The target is a DUF4254 domain-containing protein from Nocardia, or possibly one domain of it: MPRCRIADAGTGESKLPGKDLLLAAMRGMPHRSHPVLEAAAELAILHRCRAHSPGSPGDDEIDRQRAELVLAIDRFVLFVTPVPPGGAPLHTETIGTIVDRLAWHCTDAHITHADDEHAHGMAVLLLHKLADAYDELSEEVARGRRRLPSTFRP

The starting design is a minibinder of 89 residues: MSLEEVEARIREFLRRFGNPESREEVEELIKKLRDARESGDTTSLLLAAFEILHLMGQAAWENGASDEDREEAKEIFEDMVDALFGRRS

Backbone model:
């Protein structure tokens, strides 16, 4: 039997991974092949690269690749999730943007504040609050209960 | 399914629903995907895969693909991700 979190490999339950898998992928842990998990892992790598060499000429290319991954996540979400009814509540950010913010907070918690126990603790708390918000939003989006901001790119 | 079989399915999908520009673009993307796979450039691999999904989705939308055809595009993409990331050993 395939090893997955849901018996049907997520095909009938949710097209978006939960926060625990997402955060594990961002830390470089083994994960199943899912487009959002692969993108999250890459975003975390890009944020770590940026954090190690702040202000370098490579920052522009990193930021471009992050923007492309964010757009790719958002296009994937649109493709795999139901169209919500017009009256459904509108959220202020896209899934791709939230995943990118999670990857940044993961880097911030584990690299930027590694030597400051208080700042590290606060960064971890904030990371988990954002992860909880991601879980809630992604579940509502996967069920067609929440609208996301429109992208203006085709 | 092998990457070659997935690529054949992608080409056939765009033969049915694409246009000359998208068919040419997907050949460039397949080349990028294979080059990135051989070099271990995971970021470029992922971006090429997502762009191929976007081309298939755009073609389906523009040319009135049925719900069954749109589901086929999802299946092709899932098989591509499996071929690239799930069957590497």
């Amino acid at each position: 039997m395939p090893r997955c979190r849901i018996a049907d490999a997520g095909t009938g339950e949710s097209k978006l991974p939960g926060k625990d898998l997402l955060l594990a992928a961002m830390r470089g842990m083994p994960h199943r092949s899912h487009p959002v998990l692969e993108a999250a892992a890459e975003l975390a790598i890009l944020h770590r690269c940026r954090a190690h060499s702040p202000g370098s000429p490579g920052d522009d290319e990193i930021d471009r690749q992050r923007a492309e991954l964010v757009l790719a996540i958002d296009r994937f979400v649109l493709f795999v999730t139901p169209v919500p009814p017009g009256g459904a509540p509108l959220h202020t950010e896209t899934i791709g943007t939230i995943v990118d913010r999670l990857a940044w907070h993961c880097t911030d918690a584990h690299i930027t504040h590694a030597d400051d126990e208080h700042a590290h603790g606060m960064a971890v708390l904030l990371l988990h609050k954002l992860a909880d918000a991601y879980d809630e939003l992604s579940e509502e989006v996967a069920r067609g209960r929440r609208r996301l901001p429109s992208t203006f790119r085709p | 399914m092998s990457l070659e079989e997935v690529e054949a399915r992608i080409r056939e999908f765009l033969r049915r629903f694409g246009n000359p520009e998208s068919r040419e673009e997907v050949e460039e993307l397949i080349k990028k995907l294979r080059d990135a796979r051989e070099s271990g450039d995971t970021t470029s691999l992922l971006l090429a895969a997502f762009e191929i999904l976007h081309l298939m989705g755009q073609a389906a939308w523009e040319n009135g693909a049925s719900d069954e055809d749109r589901e086929e595009a999802k299946e092709i993409f899932e098989d591509m991700v499996d071929a690239l990331f799930g069957r590497r050993s």

The site is mostly helical. The target offers a nonpolar surface of Pro35, Ala39, Leu69, Ala72, Phe76 and Phe79, bordered by polar residues that include Lys15, Ser33, Glu38, Glu42, Glu68 and Arg75. The binder meets it with its third and fourth helices. All structures and binding effects described here come from computation rather than measurement. Mutations are always in the binder, and the residues they contact are the target's.

## Mutant 1: positions 50 and 81

The first mutant has tryptophan in place of Phe50, which rests on Pro35, Ala72 and Phe76, and asparagine in place of Val81, which touches Pro35. It ranks far lower than the start, which remains the running best. The calculation finds no reliable binding pose. Tryptophan may be too bulky here, or asparagine too polar beside the proline.

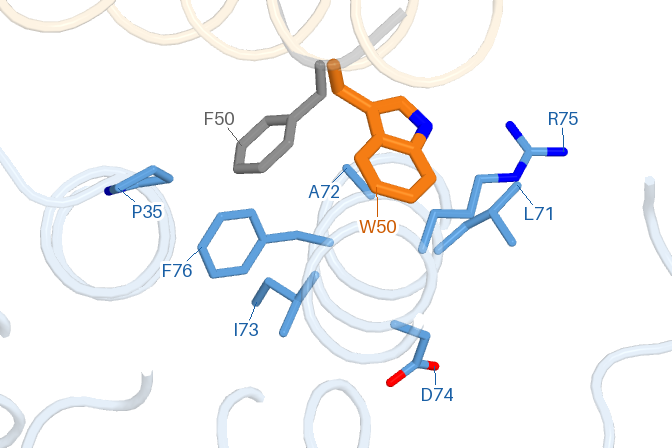
Tryptophan in place of Phe50, overlaid on the earlier pose near Pro35, Ala72 and Phe76, with the old side chain gray, the new one orange and target residues blue. The close-ups each come from a single predicted structure, whose polar contacts are dashed; the text goes by what most predictions agree on, which may be fewer bonds.

## Mutant 2: positions 54 and 74

Phenylalanine goes in place of both His54, which lies against Arg75, and Lys74, which touches Phe79 and sits near the positively charged Lys15. The calculation favors this mutant, and it becomes the running best. In a shifted pose, Phe54 covers Ala72, Arg75 and Phe76, while Phe74 meets Phe76 and Val80. Wider nonpolar packing and relief of charge repulsion may both contribute.

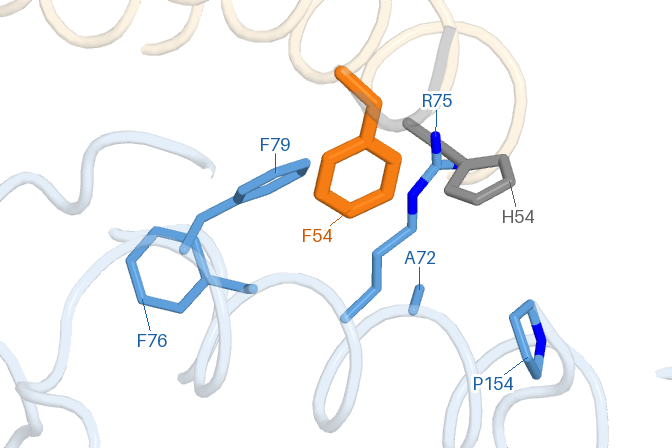
Phenylalanine in place of His54, with the target's Ala72, Arg75, Phe76 and Phe79.

## Mutant 3: positions 54 and 77

Here tyrosine stands in place of Phe54, with its contacts to Ala72, Arg75 and Phe76, and of Phe77, which touches Pro35. The pair ranks lower than the running best. Tyr77 keeps Pro35, but Tyr54 retains only Arg75. The added hydroxyl groups may be hard to accommodate on this nonpolar surface.

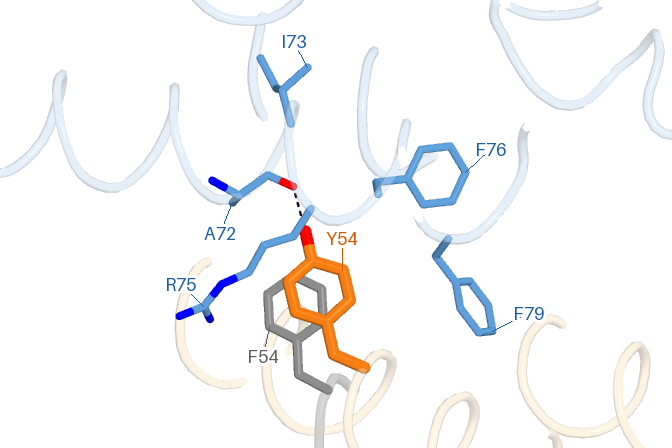
Tyrosine in place of Phe54, beside the target's Ala72, Arg75 and Phe76.

## Mutant 4: positions 54 and 70

This mutant carries serine in place of Phe54, the ring over Ala72, Arg75 and Phe76, and glutamine in place of Arg70, which has no lasting target contact. It is strongly disfavored. Ser54 only grazes Arg75 and Phe79, and Gln70 stays clear of the target, so the loss of the ring's packing is the likelier cause.

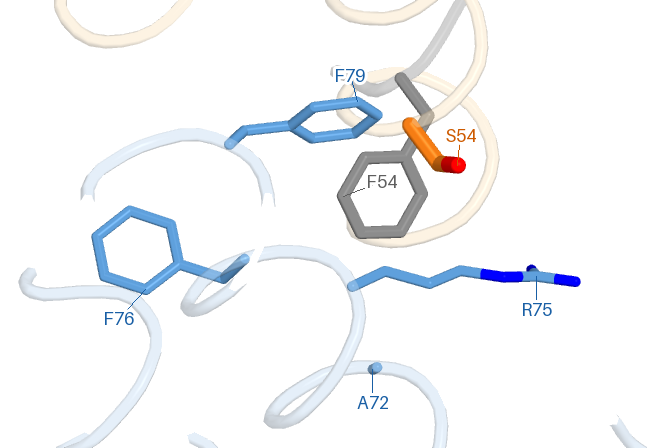
Serine in place of Phe54, with the target's Ala72, Arg75, Phe76 and Phe79.

## Mutant 5: positions 50 and 58

Leucine is put in place of Phe50, now seated on Pro35, Ala39 and Ala72, and asparagine in place of Gln58, which brushes Phe79. The result ranks lower. Leu50 reaches only Pro35, while Asn58 remains peripheral. Leucine probably underfills the space above the target's small alanines, even though the binder's Asp41 gains a hydrogen bond to Gln65.

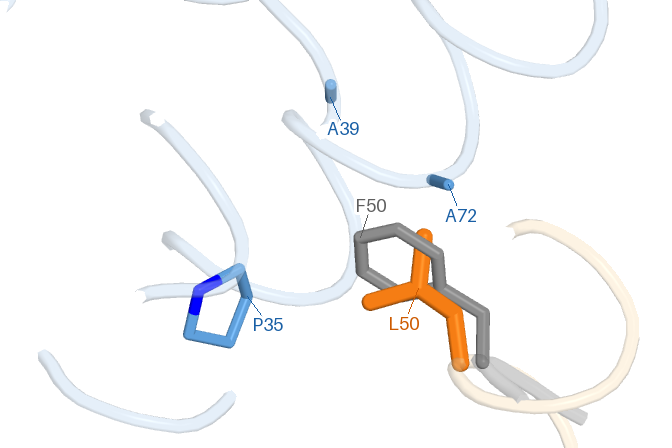
Leucine in place of Phe50, near the target's Pro35, Ala39 and Ala72.

## Mutant 6: positions 47 and 81

The mutations are asparagine in place of Leu47, which lies on Glu68 and Leu69, and alanine in place of Val81, now against Ser33 and Glu38. Together they rank far lower. Asn47 hydrogen-bonds to Glu68 but leaves Leu69, and Ala81 keeps only Ser33. A hydrogen bond, which must compete with water, seems a poor exchange for the lost packing.

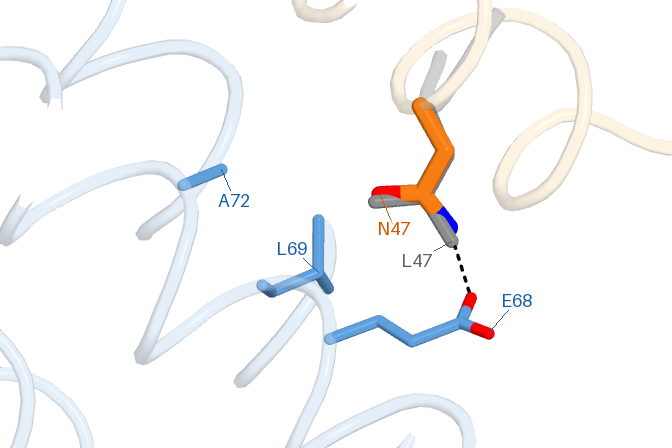
Asparagine in place of Leu47, with the target's Glu68, Leu69 and Ala72.

## Mutant 7: positions 47 and 64

Phenylalanine in place of Leu47, the partner of Glu68 and Leu69, accompanies serine in place of Gly64, a loop residue with no stable target contact. The calculation disfavors the combination. Phe47 lies on Gln65 and Leu69, and Ser64 makes no lasting contact. The pose shifts, and the binder's Thr42 and Thr43 backbone lose hydrogen bonds to Glu42, suggesting that the larger ring displaces this end of the helix.

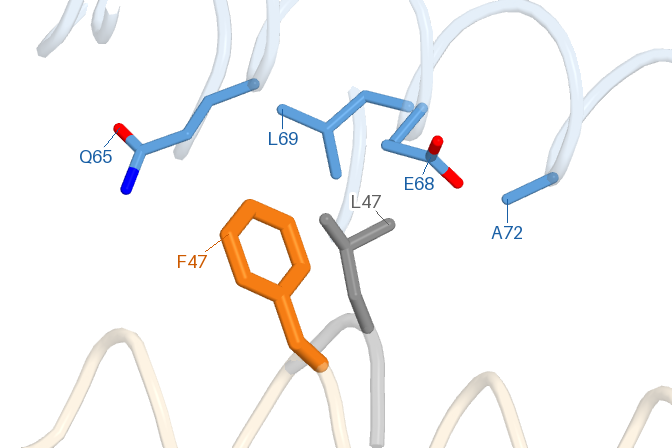
Phenylalanine in place of Leu47, among the target's Gln65, Glu68, Leu69 and Ala72.

## Mutant 8: positions 54 and 64

Next come lysine in place of Phe54, which spans Ala72, Arg75 and Phe76, and aspartate in place of Gly64, away from the target. This mutant ranks far below the running best. Lys54 touches only Arg75, setting two positive charges side by side. Repulsion probably compounds the lost packing, although Asp64, still out of contact, could also strain the binder's loop.

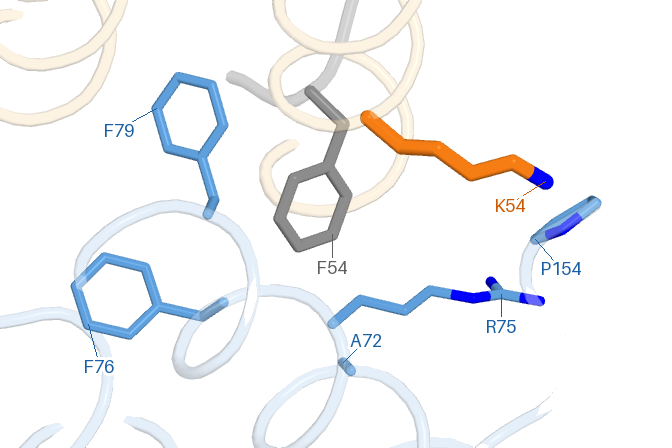
Lysine in place of Phe54, with the target's Ala72, Arg75 and Phe76.

## Mutant 9: positions 46 and 87

Serine is introduced in place of Leu46, which rests against Glu38 and Glu42. Threonine goes in place of Arg87, which hydrogen-bonds to His31 and forms a salt bridge with Glu38. The mutant is heavily disfavored, and no dependable pose emerges. Both shorter side chains would give up contact around Glu38, and either loss could be responsible.

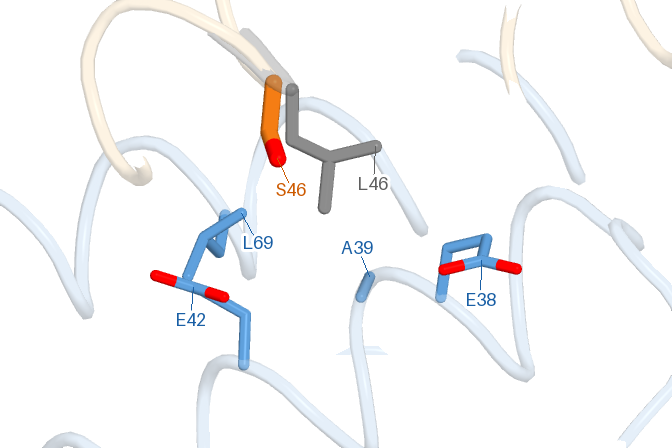
Serine in place of Leu46, overlaid on the earlier pose near the target's Glu38, Ala39, Glu42 and Leu69.

## Mutant 10: positions 58 and 77

Leucine in place of Gln58, at the edge of Phe79, is paired with tyrosine in place of Phe77, on Pro35. The ranking is lower. Both new residues keep the old contacts, which therefore leave the drop unexplained. Tyr77 also appears in mutant 3, raising the possibility that its hydroxyl is costly to bury.

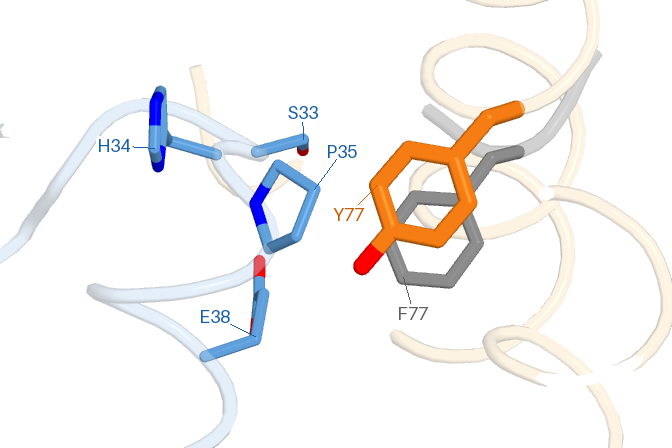
Tyrosine in place of Phe77, near the target's Ser33, His34, Pro35 and Glu38.

## Mutant 11: positions 46 and 54

This design has alanine in place of Leu46, which contacts Glu38 and Glu42, and tryptophan in place of Phe54, which contacts Ala72, Arg75 and Phe76. It falls far lower in the ranking. Ala46 keeps only Glu42, and Trp54 lies on Arg75 and Phe79, away from Ala72 and Phe76. The binder's Glu51 also approaches the like-charged Glu68. One side chain may be too small and the other too large.

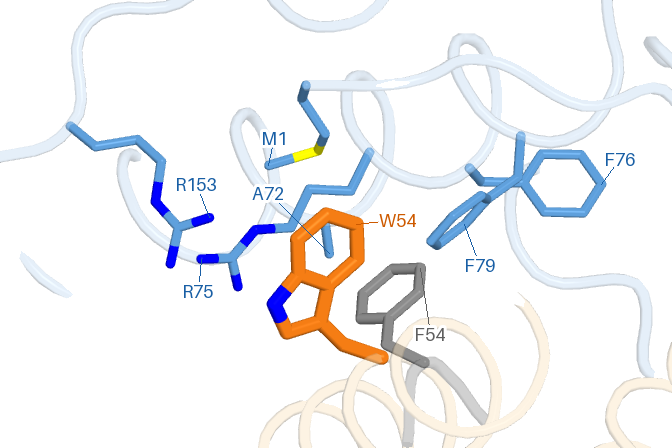
Tryptophan in place of Phe54, with the target's Ala72, Arg75, Phe76 and Phe79.

## Mutant 12: positions 53 and 54

Methionine appears in place of both Leu53, which only skims Pro35 and Phe76, and Phe54, on Ala72, Arg75 and Phe76. The calculation strongly disfavors the pair. The pose moves, with Met53 reaching Phe76 and Phe79 but Met54 holding only Arg75. Nonpolar character alone seems insufficient, perhaps because flexible chains lose freedom when they pack.

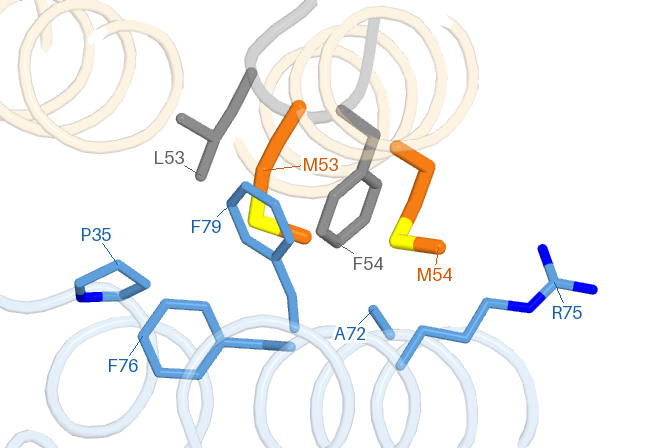
Methionine in place of Leu53 and Phe54, near the target's Pro35, Arg75, Phe76 and Phe79.

## Mutant 13: positions 74 and 77

Histidine in place of Phe74, which meets Phe76 and Val80, is combined with tyrosine in place of Phe77, the neighbor of Pro35. The mutant ranks far lower. Tyr77 stays on Pro35, but His74 trades its contacts for Ile6, and the binder's Glu71 loses a salt bridge with Lys15. The drop exceeds those of the earlier Tyr77 mutants, suggesting that a polar ring suits position 74 poorly.

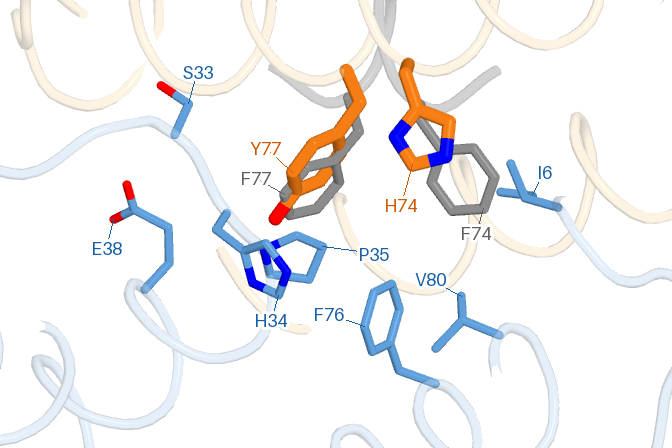
Histidine in place of Phe74 and tyrosine in place of Phe77, with the target's Ile6, Pro35, Phe76 and Val80.

## Mutant 14: positions 54 and 70

Leucine is placed in the position of Phe54, over Ala72, Arg75 and Phe76, and methionine in place of Arg70, which does not steadily touch the target. The ranking is essentially unchanged, and mutant 2 remains the running best. Leu54 contacts Arg75 and Phe79, while Met70 finds Arg5, Ile6 and Phe79. Leucine may be an adequate substitute, or the new methionine contacts may offset a loss.

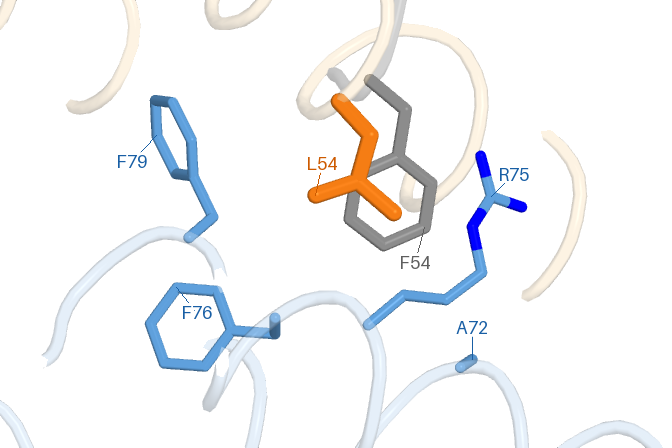
Leucine in place of Phe54, beside the target's Ala72, Arg75, Phe76 and Phe79.

## Mutant 15: positions 70 and 78

Valine in place of Arg70, which lacks a steady partner, comes with aspartate in place of Glu78, which touches Ser33. These mutations are disfavored. Val70 gains Ile6 and Asp78 keeps Ser33, so the contacts offer no explanation. Both new residues form helices less readily than the old ones, which might weaken the binder's fourth helix.

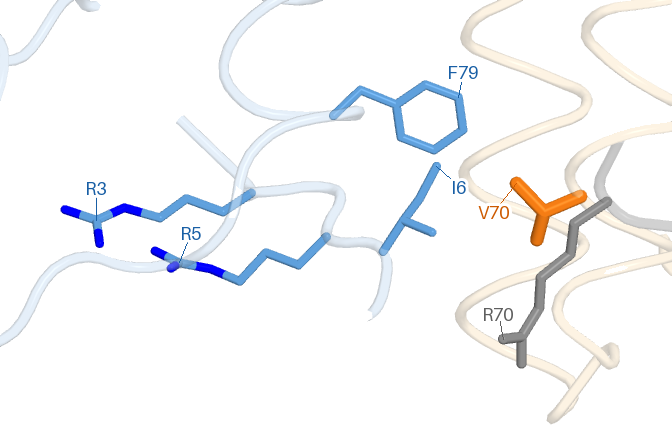
Valine in place of Arg70, near the target's Arg3, Arg5, Ile6 and Phe79.

## Mutant 16: positions 53 and 77

Phenylalanine goes in place of Leu53, in light contact with Pro35 and Phe76, and leucine in place of Phe77, on Pro35. This mutant ranks higher and becomes the running best. Phe53 lies against Phe76 and Phe79, Leu77 touches both Pro35 and Phe76, and the binder's Phe50 regains contact with Phe76. Redistributing bulk between the helices probably improves the fit around that target ring, though neither mutation is tested alone.

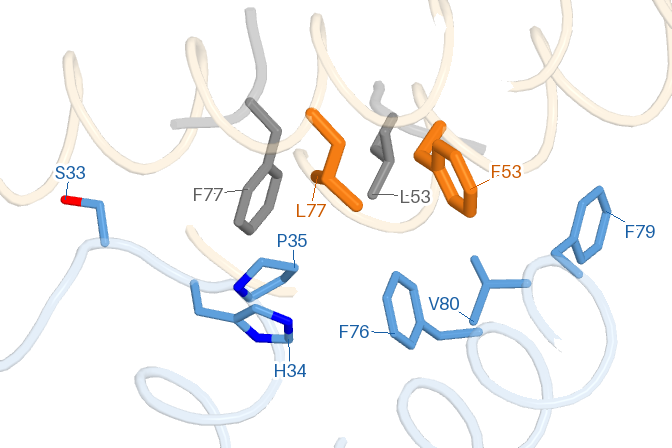
Phenylalanine in place of Leu53 and leucine in place of Phe77, with the target's Pro35, Phe76 and Phe79.

## What the target asks of a binder

The best design overall is mutant 16, which carries Phe54 and Phe74 from mutant 2 along with Phe53 and Leu77. It ranks far higher than the start, and its interface is predicted with confidence.

Its sequence is: MSLEEVEARIREFLRRFGNPESREEVEELIKKLRDARESGDTTSLLLAAFEIFFLMGQAAWENGASDEDREEAFEILEDMVDALFGRRS

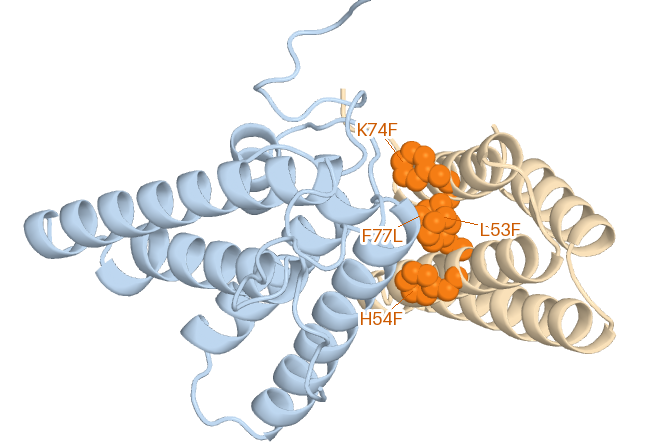
The final complex, with the target pale blue, the binder pale orange and side chains that differ from the start as orange spheres.

The predictions favor a closely fitted nonpolar cluster around the target's Phe76, made of phenylalanine at binder positions 50, 53, 54 and 74 and leucine at 77. Phe50 and Leu77 also cover Pro35, while Phe53 and Phe54 extend to Phe79. Medium-sized aliphatic residues suit the flanks, with Leu46 on Glu38 and Ala39, Leu47 on Glu68 and Leu69, and Val81 on Ser33, Pro35 and Glu38. At the rim, the binder's Thr42 and Thr43 hydrogen-bond to Glu42, and its Asp82 to Ser33. Its Glu51 and Glu71 form salt bridges with Arg75 and Lys15, although none of these rim residues is varied.

Because the mutations come in pairs, individual preferences remain inferences. The calculations weigh against small or polar substitutes at 46, 47 and 81, tryptophan at 50 or 54, phenylalanine at 47, leucine at 50, and polar side chains at 54, 74 and 77, including positive charge near the target's Arg75 or Lys15. At 54, methionine is also disfavored, and leucine holds level only in a mutant that includes Met70. Predicted binding is best when nonpolar side chains match the available space and charged ones meet opposite charges at the edge.